# Substitutions in a minibinder against a MarR-type protein

The target was an HTH marR-type domain-containing protein from Actinomycetes, possibly a single domain of it.

Target sequence: MRAHIPYLLAVASTVATRRVDEHLHHYDLTIRQHGLLTQLSHEPGLTMADLARQLGIARQSVHRLVDELVEADHVRRRPGADDRSRRLELTDTARYMLTRIDGPLTRVEADLLGDLDPDEVETLRELLQRVLAHATDDEAWLPAQ

The site comprised helices and adjoining loops, with aromatic side chains among charged ones. An 82-residue minibinder faced it mainly through its second and third helices.

Starting binder sequence: MTLEELFELAGRKSQKFADVIAEGGADSEDIDKGKKIEFMIQDVRNSDSNDLEEKKIFLRYIARKADKQTAKLRAKKAKNAN

Structure prediction before any mutation:
Amino acid sequence: MRAHIPYLLAVASTVATRRVDEHLHHYDLTIRQHGLLTQLSHEPGLTMADLARQLGIARQSVHRLVDELVEADHVRRRPGADDRSRRLELTDTARYMLTRIDGPLTRVEADLLGDLDPDEVETLRELLQRVLAHATDDEAWLPAQ
Amino acid sequence: MTLEELFELAGRKSQKFADVIAEGGADSEDIDKGKKIEFMIQDVRNSDSNDLEEKKIFLRYIARKADKQTAKLRAKKAKNAN
């Protein structure tokens, strides 16, 4: 009997997180913080509800992450009707930091997926993005054209 | 401020934090934060990026972060001295 894909994803996530977290730690970031910053880098102006949906985590967890990132000068809130509806954006500090992180994470990805050729890596990326877009009901996961 | 002046500023703030760590009362988390600050300064220095303004922004951030960590450690030491 083959392993079910949700189980494979859970184990893959654990392995990937360990390798990624070492590099993120140099910048005083967790993987969840980095994920939130990544989503904002792709789509400025997301709300906390949008982020909770895209990241698949509870709204309370998003509130804590945003508070941490605002304190760290990585995120700022745009004016809005209330705190829950306020749109979020990256600071210039966060944008620069993400550019520094990209190289190390690309190398982690290359090492983690080293048994796959480039076409297989791109196929895997596309398939995961389609799964996430469907599972979260959010097309933000799909590549921009 | 010039890029060189900002490197000096961030370096002084990092050294100040290292000095406060060396006085005692720092735990392993404090020491690790000092290493992160030093890493980030060196990362900017080693960057091939030509974006001067982005580097300046990040060095100011590093300097502020170092100052915050120094203040937190001093407050922790004062609390523990009671």

All structures and binding outcomes here were computed, and none was measured in an assay. Each design was compared with its parent sequence, the best up to that point. Residues belong to the binder unless assigned to the target.

## 1. p.Phe58Met

Phe58, in helix 3, rested against target Thr93, Tyr96 and Met97. With p.Phe58Met, the binder was predicted to bind more weakly than the parent sequence, which was retained. Met58 lost target Thr93, and Tyr61 lost its hydrogen bond to target His74. A flexible chain probably filled this patch less well than a ring.

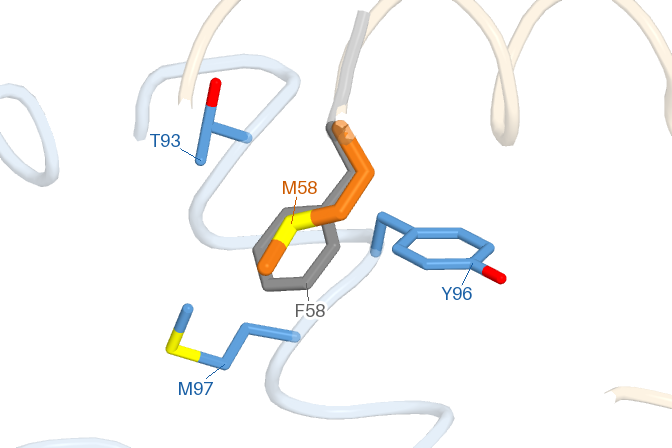
p.Phe58Met, with the old side chain in gray, the new in orange, and target Thr93, Tyr96 and Met97 in blue. Throughout, dashed lines are the polar contacts of just the one model drawn; the text goes by what most predictions agree on, which may be fewer bonds.

## 2. p.Ser47Arg

Loop residue Ser47 formed a hydrogen bond with target Arg100. In silico, p.Ser47Arg lowered predicted affinity sharply and was discarded. No reliable binding arrangement emerged. A long, positive side chain may have crowded or repelled the target arginine.

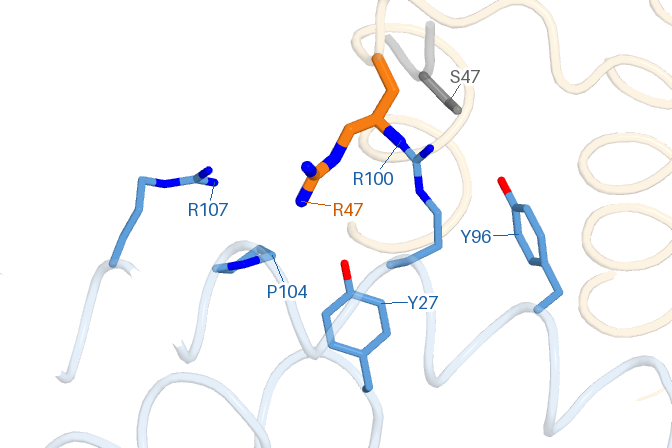
p.Ser47Arg with target residues including Tyr96, Arg100 and Arg107.

## 3. p.Asp32Thr and p.Lys55Tyr

Asp32, in helix 2, was hydrogen-bonded to target His25, while Lys55, in helix 3, grazed target Tyr96. Once p.Asp32Thr and p.Lys55Tyr were introduced, predicted binding became far weaker, and neither was kept. The binder could not be placed reliably, and the two effects could not be separated.

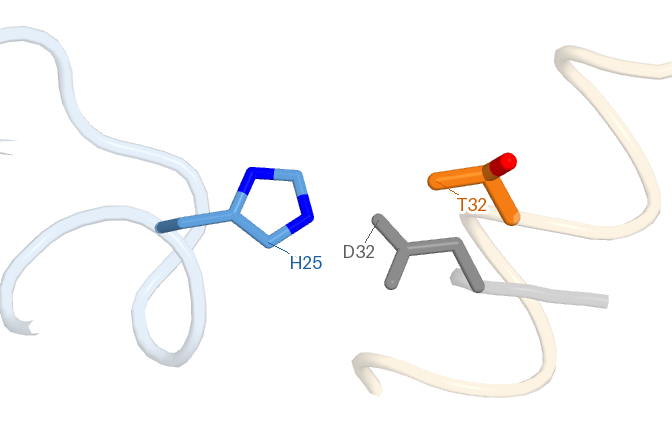
p.Asp32Thr beside target His25.

## 4. p.Lys36Glu and p.Phe58Ser

Lys36, in helix 2, lay along target His25 and His26 and formed a salt bridge with target Asp28; Phe58 covered the patch around target Met97. The predicted effect of p.Lys36Glu with p.Phe58Ser was much weaker binding, so the parent sequence stood. The complex was too uncertain to interpret. Charge repulsion and lost nonpolar packing were both plausible causes.

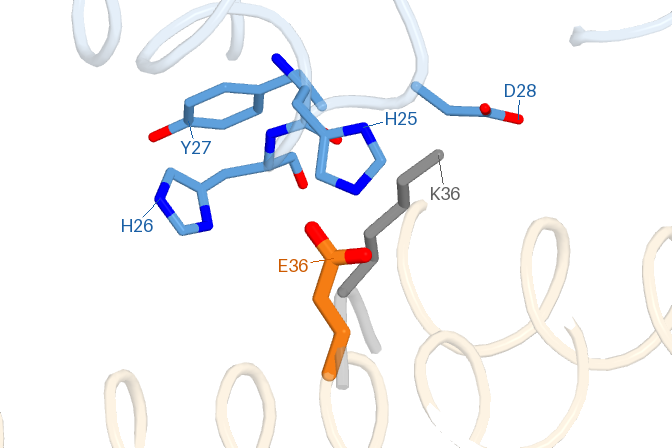
p.Lys36Glu with target His25, His26, Tyr27 and Asp28.

## 5. p.Phe58Glu and p.Arg64Lys

In helix 3, Phe58 contacted target Thr93, Tyr96 and Met97, and Arg64 paired with target Asp73. With p.Phe58Glu and p.Arg64Lys, predicted binding went down steeply, and both were dropped. No dependable structure resulted. Lysine preserved the positive charge, so burial of glutamate seemed the likelier problem, although it was not isolated.

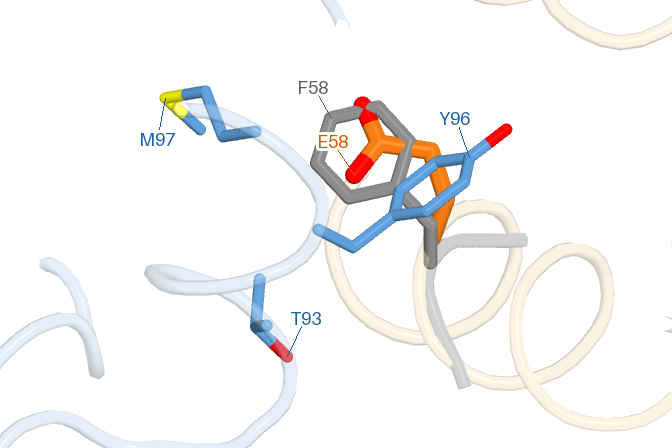
p.Phe58Glu with target Thr93, Tyr96 and Met97.

## 6. p.Lys36Asn and p.Val44Tyr

In helix 2, Lys36 bridged to target Asp28, and Val44 brushed target Tyr96. The design carrying p.Lys36Asn and p.Val44Tyr was predicted to bind more weakly than the parent sequence and was set aside.

Asn36 touched target His26 and hydrogen-bonded to the backbone of target His25, while Tyr44 found no steady partner. The salt bridge disappeared, as did the hydrogen bonds from Asp32 and Tyr61, and these losses may have outweighed the new bond.

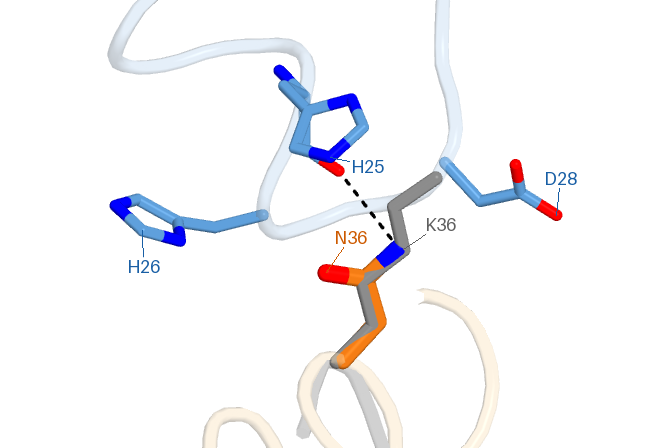
p.Lys36Asn with target His25, His26 and Asp28.

## 7. p.Lys36Asn and p.Phe39Ser

Lys36 paired with target Asp28, and Phe39, a helical turn away, leaned on target His26 and Tyr27. In silico, p.Lys36Asn with p.Phe39Ser greatly lowered the expected affinity, and the pair was rejected. Asn36 behaved as in design 6, and Asp32 again lost its hydrogen bond, but Ser39 scarcely reached target His26. The larger decline suggested that the ring at position 39 mattered.

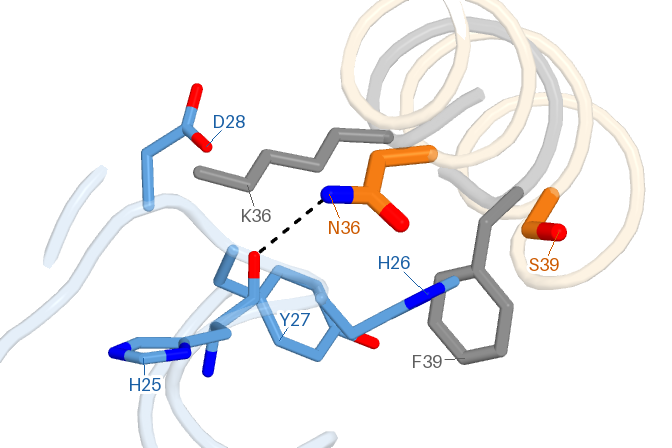
p.Lys36Asn and p.Phe39Ser with target His25, His26, Tyr27 and Asp28.

## 8. p.Phe58Asn

Phe58 sat against target Thr93, Tyr96 and Met97. Once p.Phe58Asn was introduced, the design became a far weaker predicted binder and was not kept. Its position on the target was uncertain. A small polar amide probably could not replace the ring's nonpolar surface.

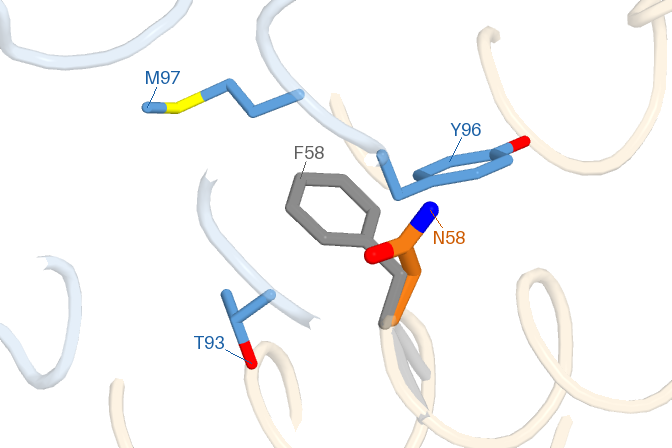
p.Phe58Asn, laid onto the parent's pose, with target Thr93, Tyr96 and Met97.

## 9. p.Asp32Leu and p.Phe58Tyr

Asp32 hydrogen-bonded to target His25, and Phe58 met target Thr93, Tyr96 and Met97. The expected effect of p.Asp32Leu with p.Phe58Tyr was much weaker binding, leaving the parent sequence in place. Leu32 only skimmed the histidine, whereas Tyr58 kept the ring's contacts. The lost hydrogen bond, a poorly accommodated hydroxyl, or both could have been responsible.

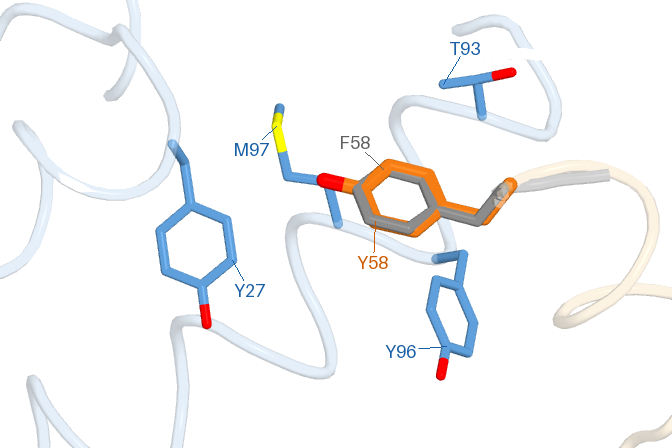
p.Phe58Tyr with target Tyr27, Thr93, Tyr96 and Met97.

## 10. p.Lys55Arg and p.Tyr61Trp

In helix 3, Lys55 grazed target Tyr96, while Tyr61 lay against target His74 and Thr93, hydrogen-bonding to the histidine. With p.Lys55Arg and p.Tyr61Trp, predicted binding went up, and both entered the parent sequence.

Arg55 settled against target Tyr96. Trp61 spread across target Asp73, His74, Thr93 and Met97 and hydrogen-bonded to the backbone of target Ala72, although Lys68 lost its bond to the backbone of target Glu71. Broader packing probably helped, but this design alone could not apportion the gain.

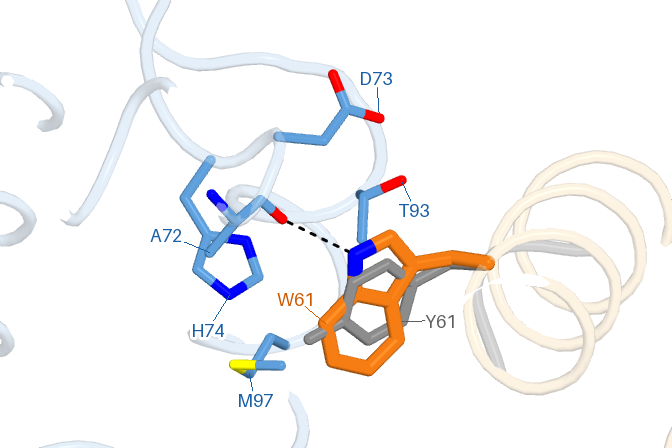
p.Tyr61Trp with target Ala72, Asp73, His74, Thr93 and Met97.

## 11. p.Ser47Ala

In the new parent sequence, Ser47 made only glancing contact with target Tyr96 and Arg100. The p.Ser47Ala binder was predicted to bind more strongly and was carried forward. Ala47 touched the same residues just as lightly, so the contacts did not explain the gain.

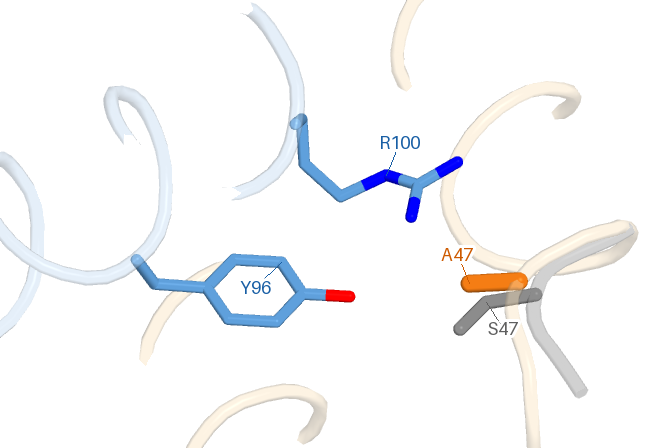
p.Ser47Ala with target Tyr96 and Arg100.

## 12. p.Asp43Leu and p.Asp51Leu

Asp43, in helix 2, made a hydrogen bond to target Tyr27 and a salt bridge to target Arg100; loop residue Asp51 brushed target Tyr96. In silico, p.Asp43Leu with p.Asp51Leu lowered predicted affinity severely, and neither was retained. No trustworthy complex was obtained. Leucine can make neither of Asp43's polar interactions, a plausible cause, though position 51 may also have contributed.

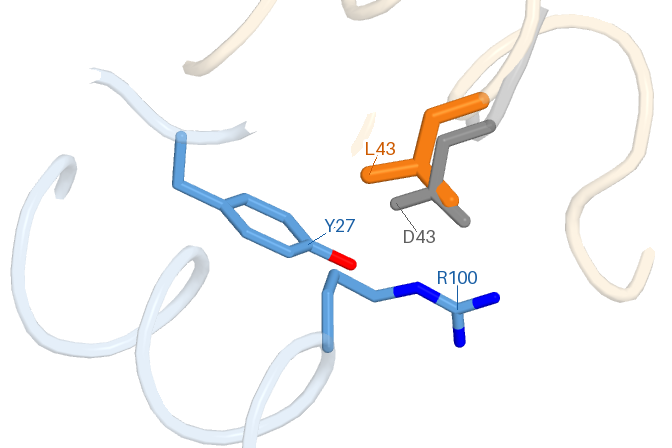
p.Asp43Leu with target Tyr27 and Arg100.

## 13. p.Trp61His

Trp61 bonded to the backbone of target Ala72 and covered target Asp73, His74, Thr93 and Met97. Once p.Trp61His was introduced, modelled binding became weaker, so tryptophan stayed. His61 held only target Thr93. The smaller ring apparently could not span the gap between the target's loop and helix.

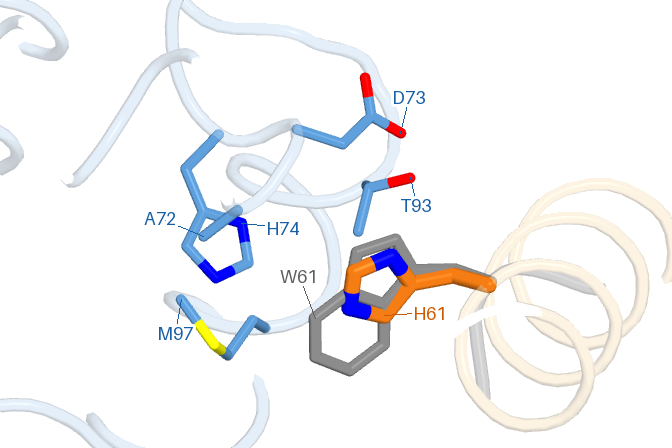
p.Trp61His with target Ala72, Asp73, His74, Thr93 and Met97.

## 14. p.Phe39Tyr and p.Asp51Tyr

Phe39 rested on target His26 and Tyr27, and Asp51 lightly touched target Tyr96. The predicted effect of p.Phe39Tyr with p.Asp51Tyr was far weaker binding, and the pair was dropped. Both tyrosines kept their predecessors' contacts, while Trp61 lost target Met97. This modest change did not readily explain so large a decline.

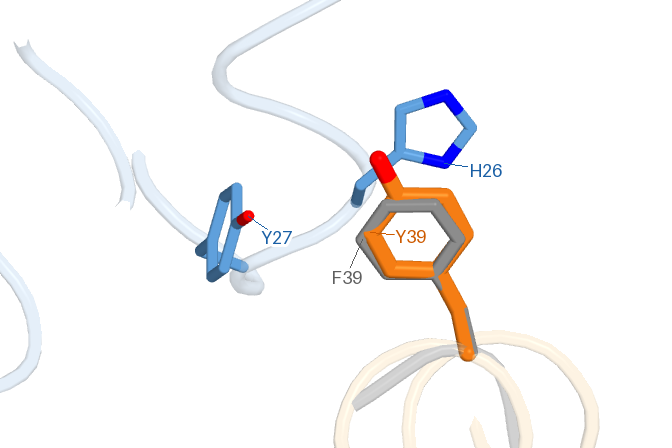
p.Phe39Tyr with target His26 and Tyr27.

## 15. p.Glu54Gly

Glu54, in helix 3, pressed against target Tyr96. With p.Glu54Gly, computed binding went up, and the design became the parent sequence. Gly54 hardly reached the tyrosine, but Ala47 now packed against target Arg100, and Ile57 against target Thr93. Removing the side chain may have let neighboring surfaces fit more closely.

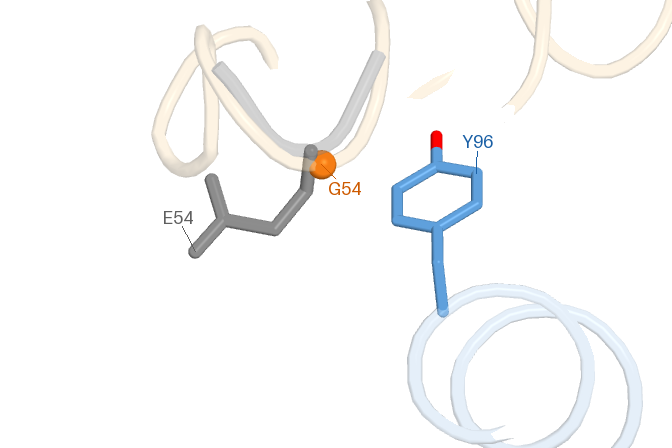
p.Glu54Gly beside target Tyr96.

## 16. p.Arg55Lys

Arg55 lay against target Tyr96. The p.Arg55Lys binder was predicted to bind about as strongly as the parent sequence, which kept arginine. Lys55 made the same contact, so either long, basic side chain appeared adequate. This pointed to Trp61 as the main source of the gain in design 10, although the background had since changed.

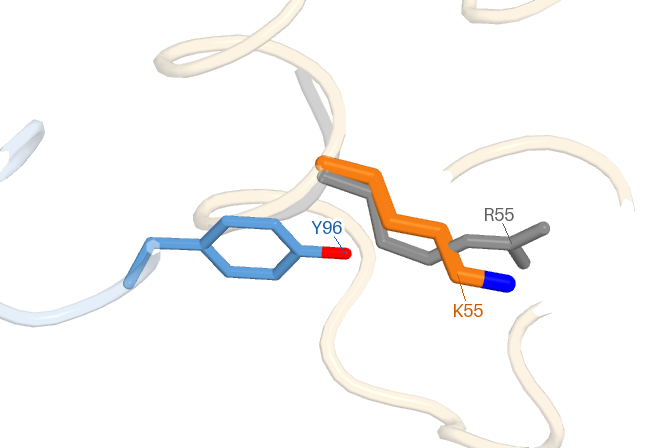
p.Arg55Lys beside target Tyr96.

## 17. p.Phe39Tyr

Phe39 contacted target His26 and Tyr27. In silico, p.Phe39Tyr alone left the expected affinity essentially unaltered and was not adopted. Tyr39 preserved both contacts, though Ala47 no longer packed against target Arg100. Tolerance of the hydroxyl implicated p.Asp51Tyr, or the combination, in the decline of design 14, with the caveat that the parents differed at position 54.

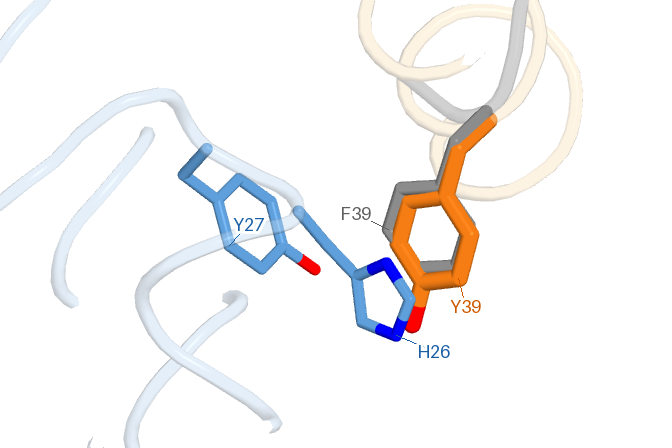
p.Phe39Tyr beside target His26 and Tyr27.

## 18. p.Phe58Asp

Phe58 still covered target Thr93, Tyr96 and Met97. Once p.Phe58Asp was introduced, the design became a much weaker predicted binder and was discarded. It could not be positioned with confidence. A short, charged side chain probably sacrificed packing and was costly to shield from water.

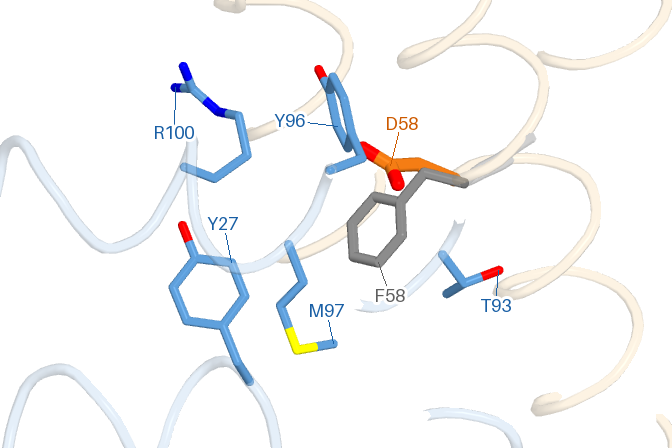
p.Phe58Asp, laid onto the parent's pose, with target residues including Thr93, Tyr96 and Met97.

## Final design and target preferences

Design 15 was the best overall, carrying p.Ser47Ala, p.Glu54Gly, p.Lys55Arg and p.Tyr61Trp. Its predicted binding was far stronger than that of the starting design, and its interface was modelled with confidence.

Final binder sequence: MTLEELFELAGRKSQKFADVIAEGGADSEDIDKGKKIEFMIQDVRNADSNDLEGRKIFLRWIARKADKQTAKLRAKKAKNAN

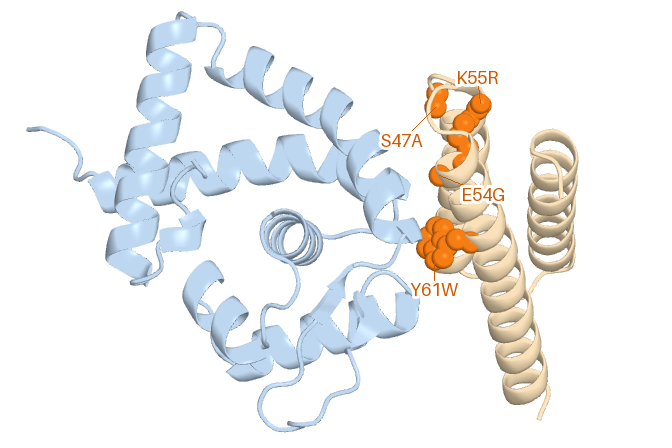
The final complex, with the target in pale blue, the binder in pale orange and side chains that differ from the start as orange spheres.

The predictions favored an aromatic center: phenylalanine at 58 against target Thr93, Tyr96 and Met97; tryptophan at 61 reaching target Ala72 to His74; and phenylalanine or tyrosine at 39 on target His26 and Tyr27. Met40 and Ile57 added packing but were never varied.

Around this center, the favored designs kept complementary polar pairs: Asp43 with target Tyr27 and Arg100, Lys36 and Lys65 with target Asp28, Arg64 with target Asp73, and Asp32 with target His25. None was changed alone, so their individual weights remained uncertain. Near target Tyr96 and Arg100, the predictions preferred small residues, alanine at 47 and glycine at 54, and accepted arginine or lysine at 55.

They argued against replacing Phe58, especially with a polar or acidic residue, and against arginine at 47 or histidine at 61. On the weaker evidence of paired substitutions, they also disfavored removing the ring at 39, breaking the polar pairs, or placing a bulky residue at 51.